Biochemist: The target is NrdR, a bacterial transcriptional repressor.

Target sequence: MQCPFCRNDDTKVMETRETESITRRRRECGKCGQRFTTYERLEPPNISVVKRDGRLERYERRKLLDGIKHACEKRPIQADALDKLVDDVEQELRRSRKDTISSKEIGKFVVRRLKEIDEIAYIRFASVYLNFSDLHKFRDEIEKMIERSEAEKEKKQEAKAGA

Starting binder, 70 residues: GPEEYYKLLLKAMATADNKKDIKKLDEVEKKIKKEKKKVKKSDKEDKEEDIAFFDLMLKTIKLFKFLLSQ

Predicted starting complex, target first:
């Protein structure tokens, strides 16, 4: 691989780390000594996304990741956790074997996973991606979360009083 | 309509990160309650759908305030 600093072809892999979906390689140029990192990833799903207004757009990993990062702004979430979340969503897109998918369906894949990572980010993202037409499902989820949170508050108050 | 208030809620949630930011949600909640009351008194034919949407917004605010207080 050509060095990005001096364009010399004599570069060597110093370290390789693999996950299920990505290979990270640390490389060093034999000429200038500069070190750089390369990533090998599966080609993104070749799928069209139906937007809320009916327009078709090509799926782009960066657009999805940026939308999720916006919902996670100022939240204590590791950056690699969001990349892993997007990898899992892309795997679901590949498994669907569809040529076209709605932005709503993609949003559901994200929401299911984000809920386990950060509940505030989950609500922010769900509020944007589950519009008026999906209010019944959003209402059901919000109601379940409220019931769960009220039960937890009641248990904490009982434990404090019993202690 | 209720969309205008939903946009206000989204903006408040996007910038609220901790207990100190609950005030931002209280301000939006107050506006939503006022508008819901106004819509309830109106003779608008499809007002029940708007009222249900305001109720969802209020439930979302309640949950978000709880999460901010943790």
């Amino acid at each position: 691989m050509q060095c990005p600093f001096c364009r010399n072809d004599d570069t060597k892999v110093m370290e390789t780390r693999e996950t299920e979906s990505i290979t990270r390689r640390r490389r060093e140029c034999g000429k200038c000594g500069q070190r750089f990192t390369t990533y090998e990833r599966l080609e993104p799903p070749n799928i069209s996304v139906v937007k809320r207004d009916g327009r078709l757009e090509r799926y782009e990993r960066r657009k999805l990741l940026d939308g999720i990062k916006h919902a996670c702004e100022k939240r204590p979430i590791q950056a690699d956790a969001l990349d892993k979340l997007v990898d899992d969503v892309e795997q679901e897109l590949r498994r669907s074997r569809k040529d076209t998918i709605s932005s709503k369906e993609i949003g559901k894949f994200v929401v299911r996973r984000l809920k386990e990572i950060d509940e505030i980010a989950y609500i922010r993202f769900a509020s944007v991606y589950l519009n008026f037409s999906d209010l019944h499902k959003f209402r059901d989820e919000i109601e379940k979360m409220i019931e769960r949170s009220e039960a937890e508050k009641e248990k904490k108050q009982e434990a404090k009083a019993g202690a | 309509g209720p969309e205008e208030y939903y946009k206000l809620l989204l903006k408040a949630m996007a910038t609220a990160d901790n207990k100190k930011d609950i005030k931002k949600l209280d301000e939006v909640e107050k506006k939503i309650k006022k508008e819901k009351k106004k819509v309830k008194k109106s003779d608008k034919e499809d007002k029940e759908e708007d009222i249900a949407f305001f109720d969802l917004m209020l439930k979302t605010i309640k949950l978000f305030k709880f999460l901010l207080s943790q």

Where does the binder sit?

Structural biologist: On a mostly helical surface toward the target's C-terminus, with nonpolar side chains flanked by charged ones. The binder meets it with helices 1 and 3 and the loop after helix 1. Every structure and effect here is computed, and no binding has been measured.

Biochemist: Taking the starting design as the parent, does L56Y weaken predicted binding?

Structural biologist: Yes. The binder's L56, in helix 3, rests against target L135, F138 and R139. With tyrosine, the model cannot place the binder reliably. The larger ring and its hydroxyl may not fit there.

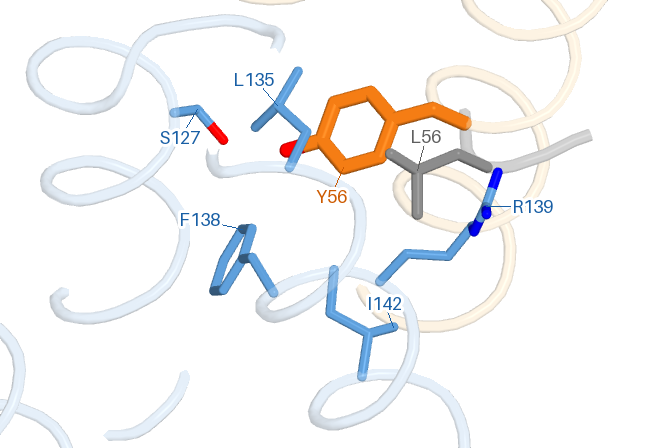
L56Y near target L135, F138 and R139, with the old side chain gray, the new one orange and target residues blue. Throughout, dashed lines are the polar contacts of just the one model drawn; only those that persist from model to model count as bonds in the text.

Biochemist: After E3V+F53Y+L63A, how well should it bind?

Structural biologist: Probably less well, and its placement becomes uncertain. In the parent, binder E3 and F53 touch target F132, while binder L63 nestles among target I123, I142, M145 and I146. Alanine could leave that nonpolar patch unfilled, but the three mutations cannot be separated.

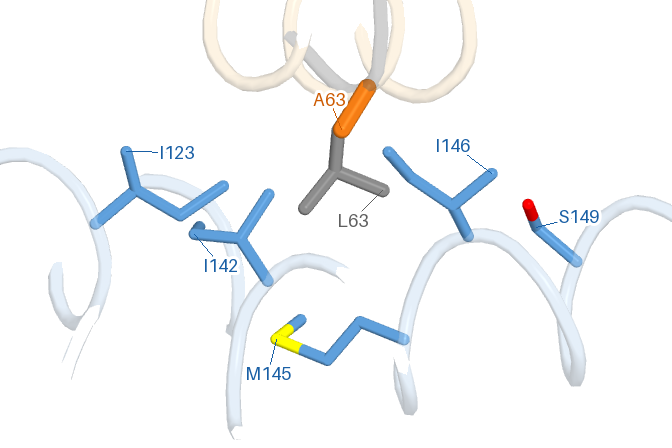
L63A, overlaid on the parent's pose, with target I123, I142, M145 and I146.

Biochemist: Relative to the parent, is A14E predicted to be tighter or looser?

Structural biologist: Looser. The binder's A14, in helix 1, only grazes target R124. Glutamate might seem a natural partner for arginine, yet no dependable pose emerges. Perhaps its length or charge disturbs the neighboring binder backbone, which hydrogen-bonds to R124.

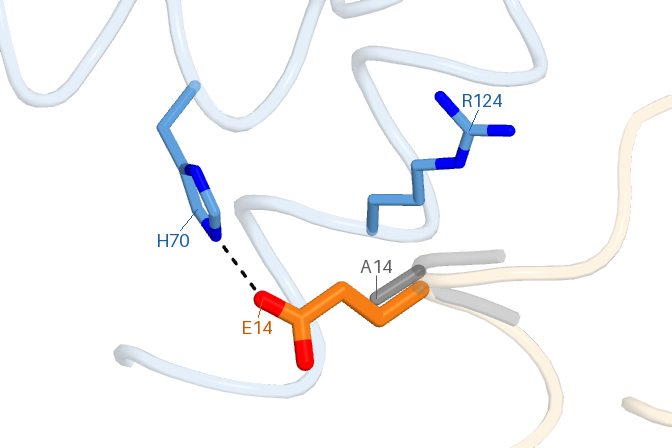
A14E with target H70 and R124.

Biochemist: Does A14S make it a weaker binder in the model?

Structural biologist: No, binding is essentially unchanged. Serine brushes target R124 as alanine does. Together with the glutamate result, that suggests a small, neutral side chain suits this position.

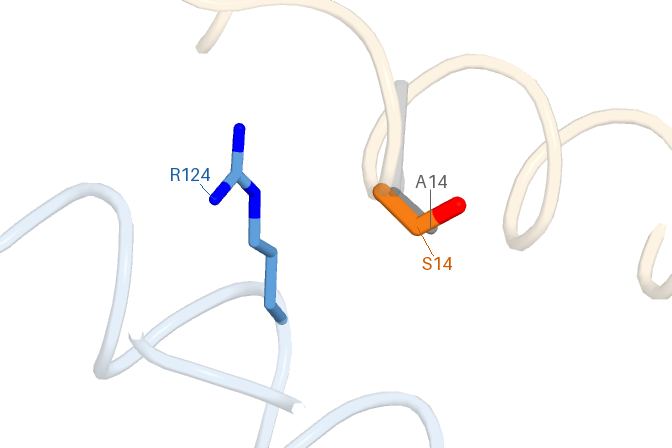
A14S beside target R124.

Biochemist: What binding is expected after Y6M+A16D+F66Y?

Structural biologist: Probably weaker than before, with no trustworthy pose. In the parent, binder Y6 hydrogen-bonds to the backbone of target S127, the backbone of binder A16 bonds to target R124, and binder F66 leans on target S149. Methionine cannot replace the tyrosine hydroxyl, though any of the three mutations could be responsible.

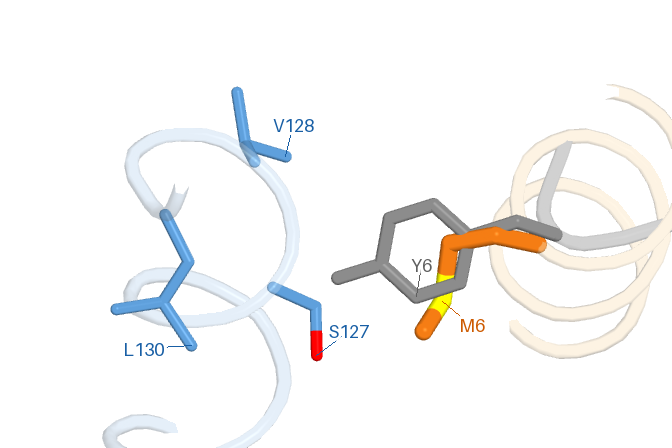
Y6M with target S127, V128 and L130.

Biochemist: Does E3R+N18D+F66L come out tighter or looser in the prediction?

Structural biologist: Tighter, so it becomes the parent. Binder position 3 still touches target F132, and loop position 18 still has no lasting contact. L66, in helix 3, keeps target S149 and adds I146, a natural nonpolar partner for leucine. Nearby, binder K59 and K62 gain packing against target E143 and I146 respectively, and binder Q70 hydrogen-bonds to S149. Helix 3 may be seating better, but no single mutation can take the credit.

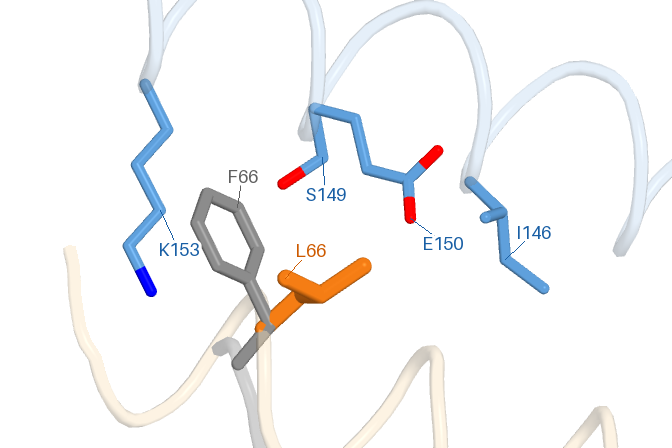
F66L with target I146, S149 and E150.

Biochemist: Does T60I weaken the modelled binding?

Structural biologist: No, it strengthens it greatly, and this mutant is the new parent. The binder's T60, in helix 3, hardly reaches target I123, F138 and I142. Isoleucine settles against F138 and I142. It keeps threonine's branched shape but trades the hydroxyl for more hydrocarbon, plausibly filling a nonpolar gap.

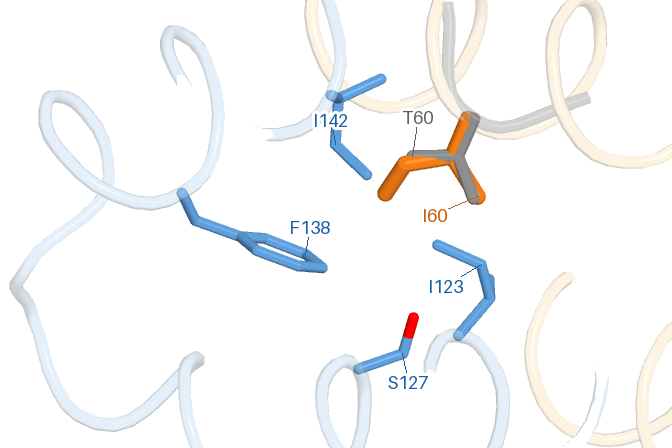
T60I with target I123, F138 and I142.

Biochemist: After Y6A, how well should it bind?

Structural biologist: Probably far less well. The binder's Y6 lies against target S127 and hydrogen-bonds to its backbone, and alanine does neither. Farther away, binder D17 loses its backbone bond to target R75, and binder L68 leaves target I120. The tyrosine seems to steady the whole arrangement.

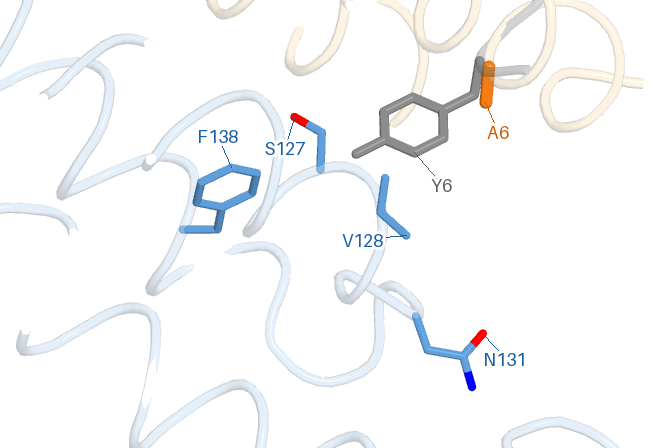
Y6A with target S127, V128, N131 and F138.

Biochemist: Is K24R+F53Y+L67K predicted to be tighter or looser than the parent?

Structural biologist: Looser, despite new contacts. Binder position 24, in helix 2, stays clear of the target. F53 has no persistent contact in this parent, whereas Y53 meets target F132 and L135 and bonds to the S133 backbone. Binder K67 keeps leucine's contacts with target E119 and I120 and adds a salt bridge to E119. However, binder A16 and D17 lose their backbone bonds to target R124 and R75, which may outweigh those gains.

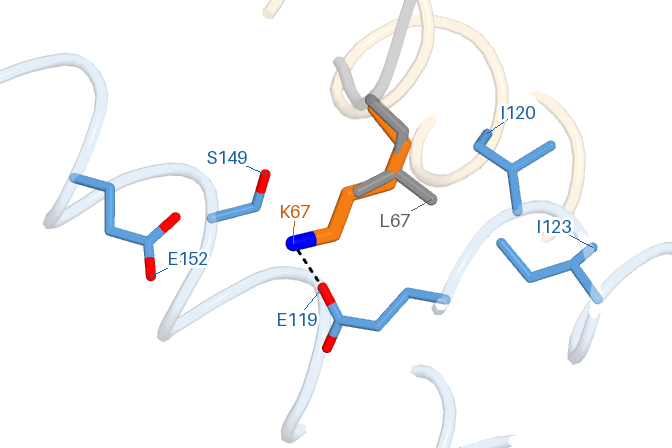
L67K with target E119, I120 and I123.

Biochemist: Does E48K weaken predicted binding?

Structural biologist: No, it stays about the same. Neither side chain at this helix 3 position engages the target consistently, which probably explains why reversing the charge matters so little. The parent stays.

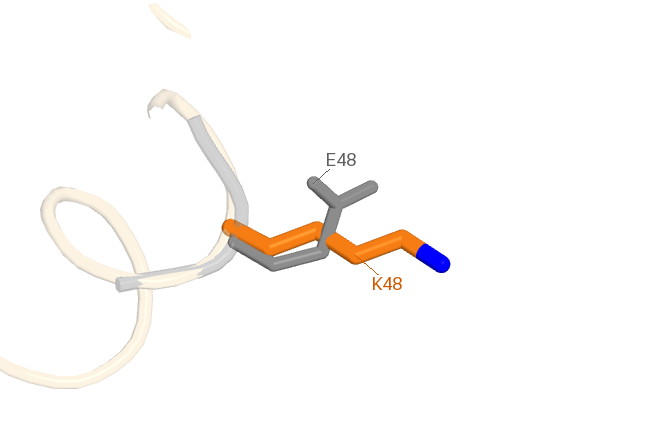
E48K on the binder, with no target residue near enough to draw.

Biochemist: How well is it expected to bind after L63F?

Structural biologist: Much less well. Phenylalanine keeps all of leucine's partners, target I123, I142, M145 and I146, and also reaches E119. But binder L66 loses target S149, and binder L68 loses target I120. My inference is that the rigid ring wedges the end of helix 3 out of its best fit.

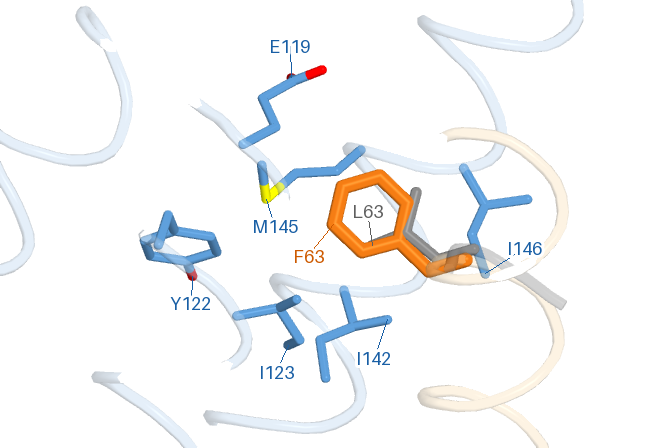
L63F among target E119, I123, I142, M145 and I146.

Biochemist: Is F64M tighter or looser in the model?

Structural biologist: Neither, it roughly matches the parent, which we keep. Binder F64, in helix 3, covers target I120, I123 and R124, while methionine retains only the isoleucines. Binder D17 also loses its salt bridge to target K74. Nonpolar coverage of the isoleucines seems to be enough, even without a ring.

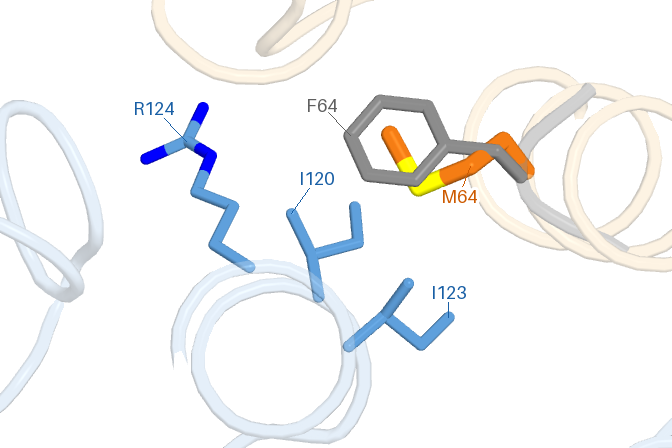
F64M with target I120, I123 and R124.

Biochemist: Is K59L+L63W+Q70S expected to weaken binding?

Structural biologist: Yes, greatly, and the binder shifts position. Binder L59 cannot form lysine's salt bridge to target E143. W63 gives up target I142 and reaches toward E119 and I120, and S70 lacks glutamine's bond to target S149. Binder Y6 and A16 also lose their hydrogen bonds to the target. Excess bulk at position 63 would fit the phenylalanine result, but tryptophan is not tested alone.

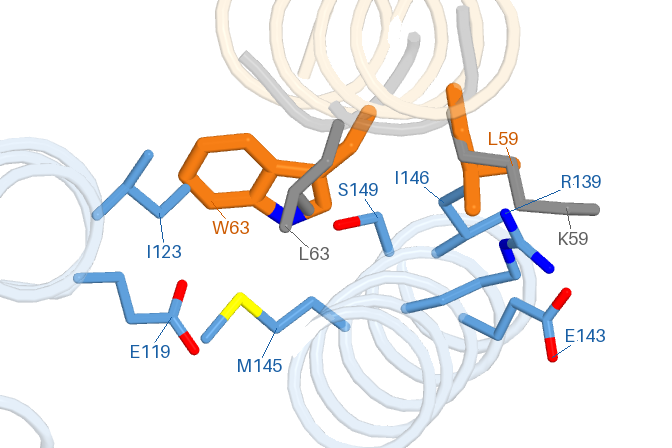
L63W and K59L with target E119, I123, E143, M145 and I146.

Biochemist: And after L9K+M13L+L67K, how well should it bind?

Structural biologist: Probably far less well. Binder position 9, in helix 1, has no stable contact either way. Position 13 loses its backbone bond to target R124, as does binder A16, and binder L10 slips off target S127. K67 again pairs with target E119, but that evidently cannot compensate. Both mutants carrying it fare worse, although neither isolates it.

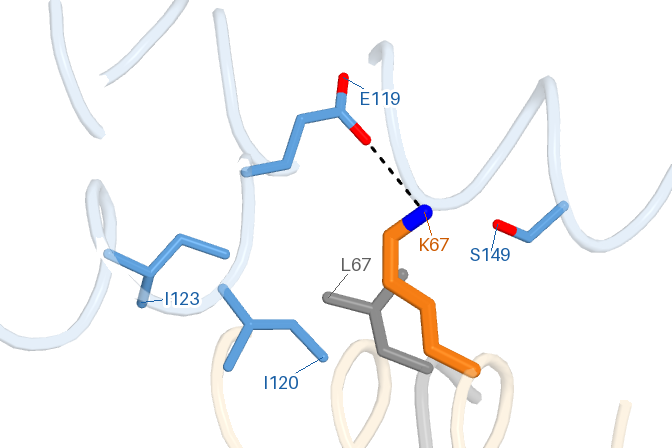
L67K with target E119, I120, I123 and S149.

Biochemist: Against the parent, is L66M predicted to be tighter or looser?

Structural biologist: Neither, so leucine stays. Binder L66 touches target I146, S149 and E150, and methionine keeps the latter two. This position near the helix end appears to accept either nonpolar side chain.

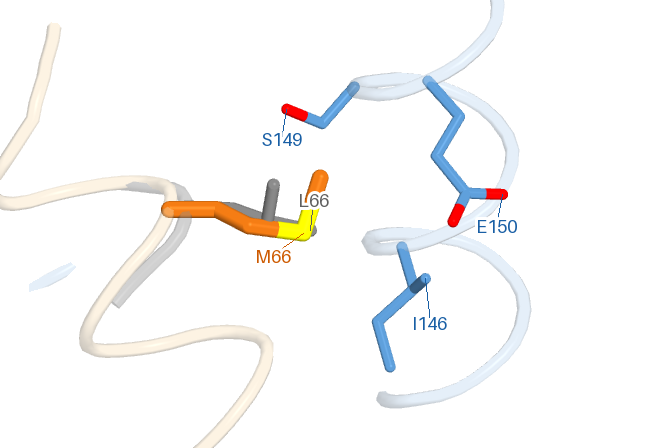
L66M with target I146, S149 and E150.

Biochemist: Does K59H make it a weaker binder in the prediction?

Structural biologist: Yes, weaker. Binder K59 lies along target R139 and E143, forming a salt bridge with the glutamate. Histidine hydrogen-bonds to E143 and touches target I146, but loses both R139 and the salt bridge. Binder D17 also loses its bond to target R75. Being shorter and mostly uncharged, histidine is probably a poorer partner for the glutamate.

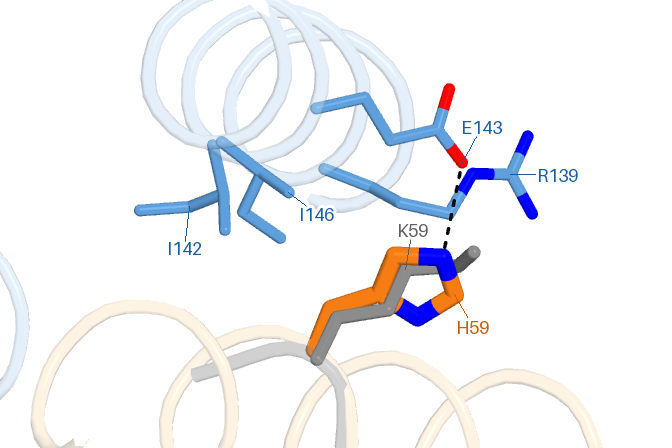
K59H with target R139, I142, E143 and I146.

Biochemist: Which design is best overall?

Structural biologist: The one carrying E3R+N18D+T60I+F66L. It is predicted to bind far better than the starting design, and its interface is modelled with confidence.

Final sequence: GPREYYKLLLKAMATADDKKDIKKLDEVEKKIKKEKKKVKKSDKEDKEEDIAFFDLMLKIIKLFKLLLSQ

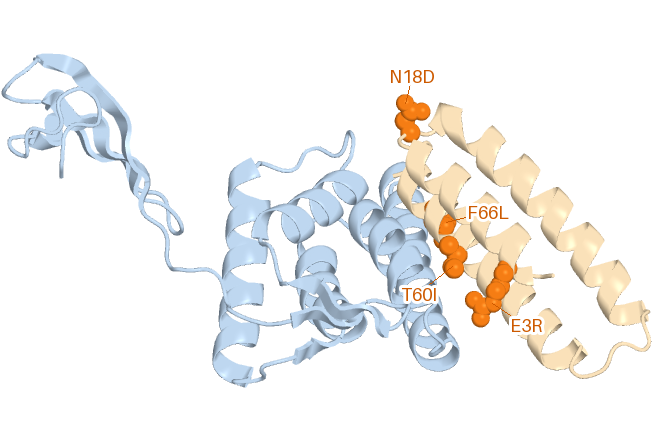
The final complex, with the target pale blue, the binder pale orange and side chains that differ from the start as orange spheres.

Biochemist: So what does this target want from a binder?

Structural biologist: The predictions favor well-fitted nonpolar side chains along binder helix 3: leucine at 56 against target L135 and F138, isoleucine at 60 against F138 and I142, and leucine at 63 among I123, I142, M145 and I146. Binder position 64 accepts phenylalanine or methionine, and 66 accepts leucine or methionine. At the edge, the predictions favor lysine at 59, paired with target E143.

They also favor keeping binder Y6 against target S127, a small neutral residue at 14, and the backbone bonds from binder positions 13, 16 and 17 to target R124 and R75. They argue against tyrosine at 56, aromatic bulk at 63, glutamate at 14, and any new contact or salt bridge that comes at the cost of those backbone bonds.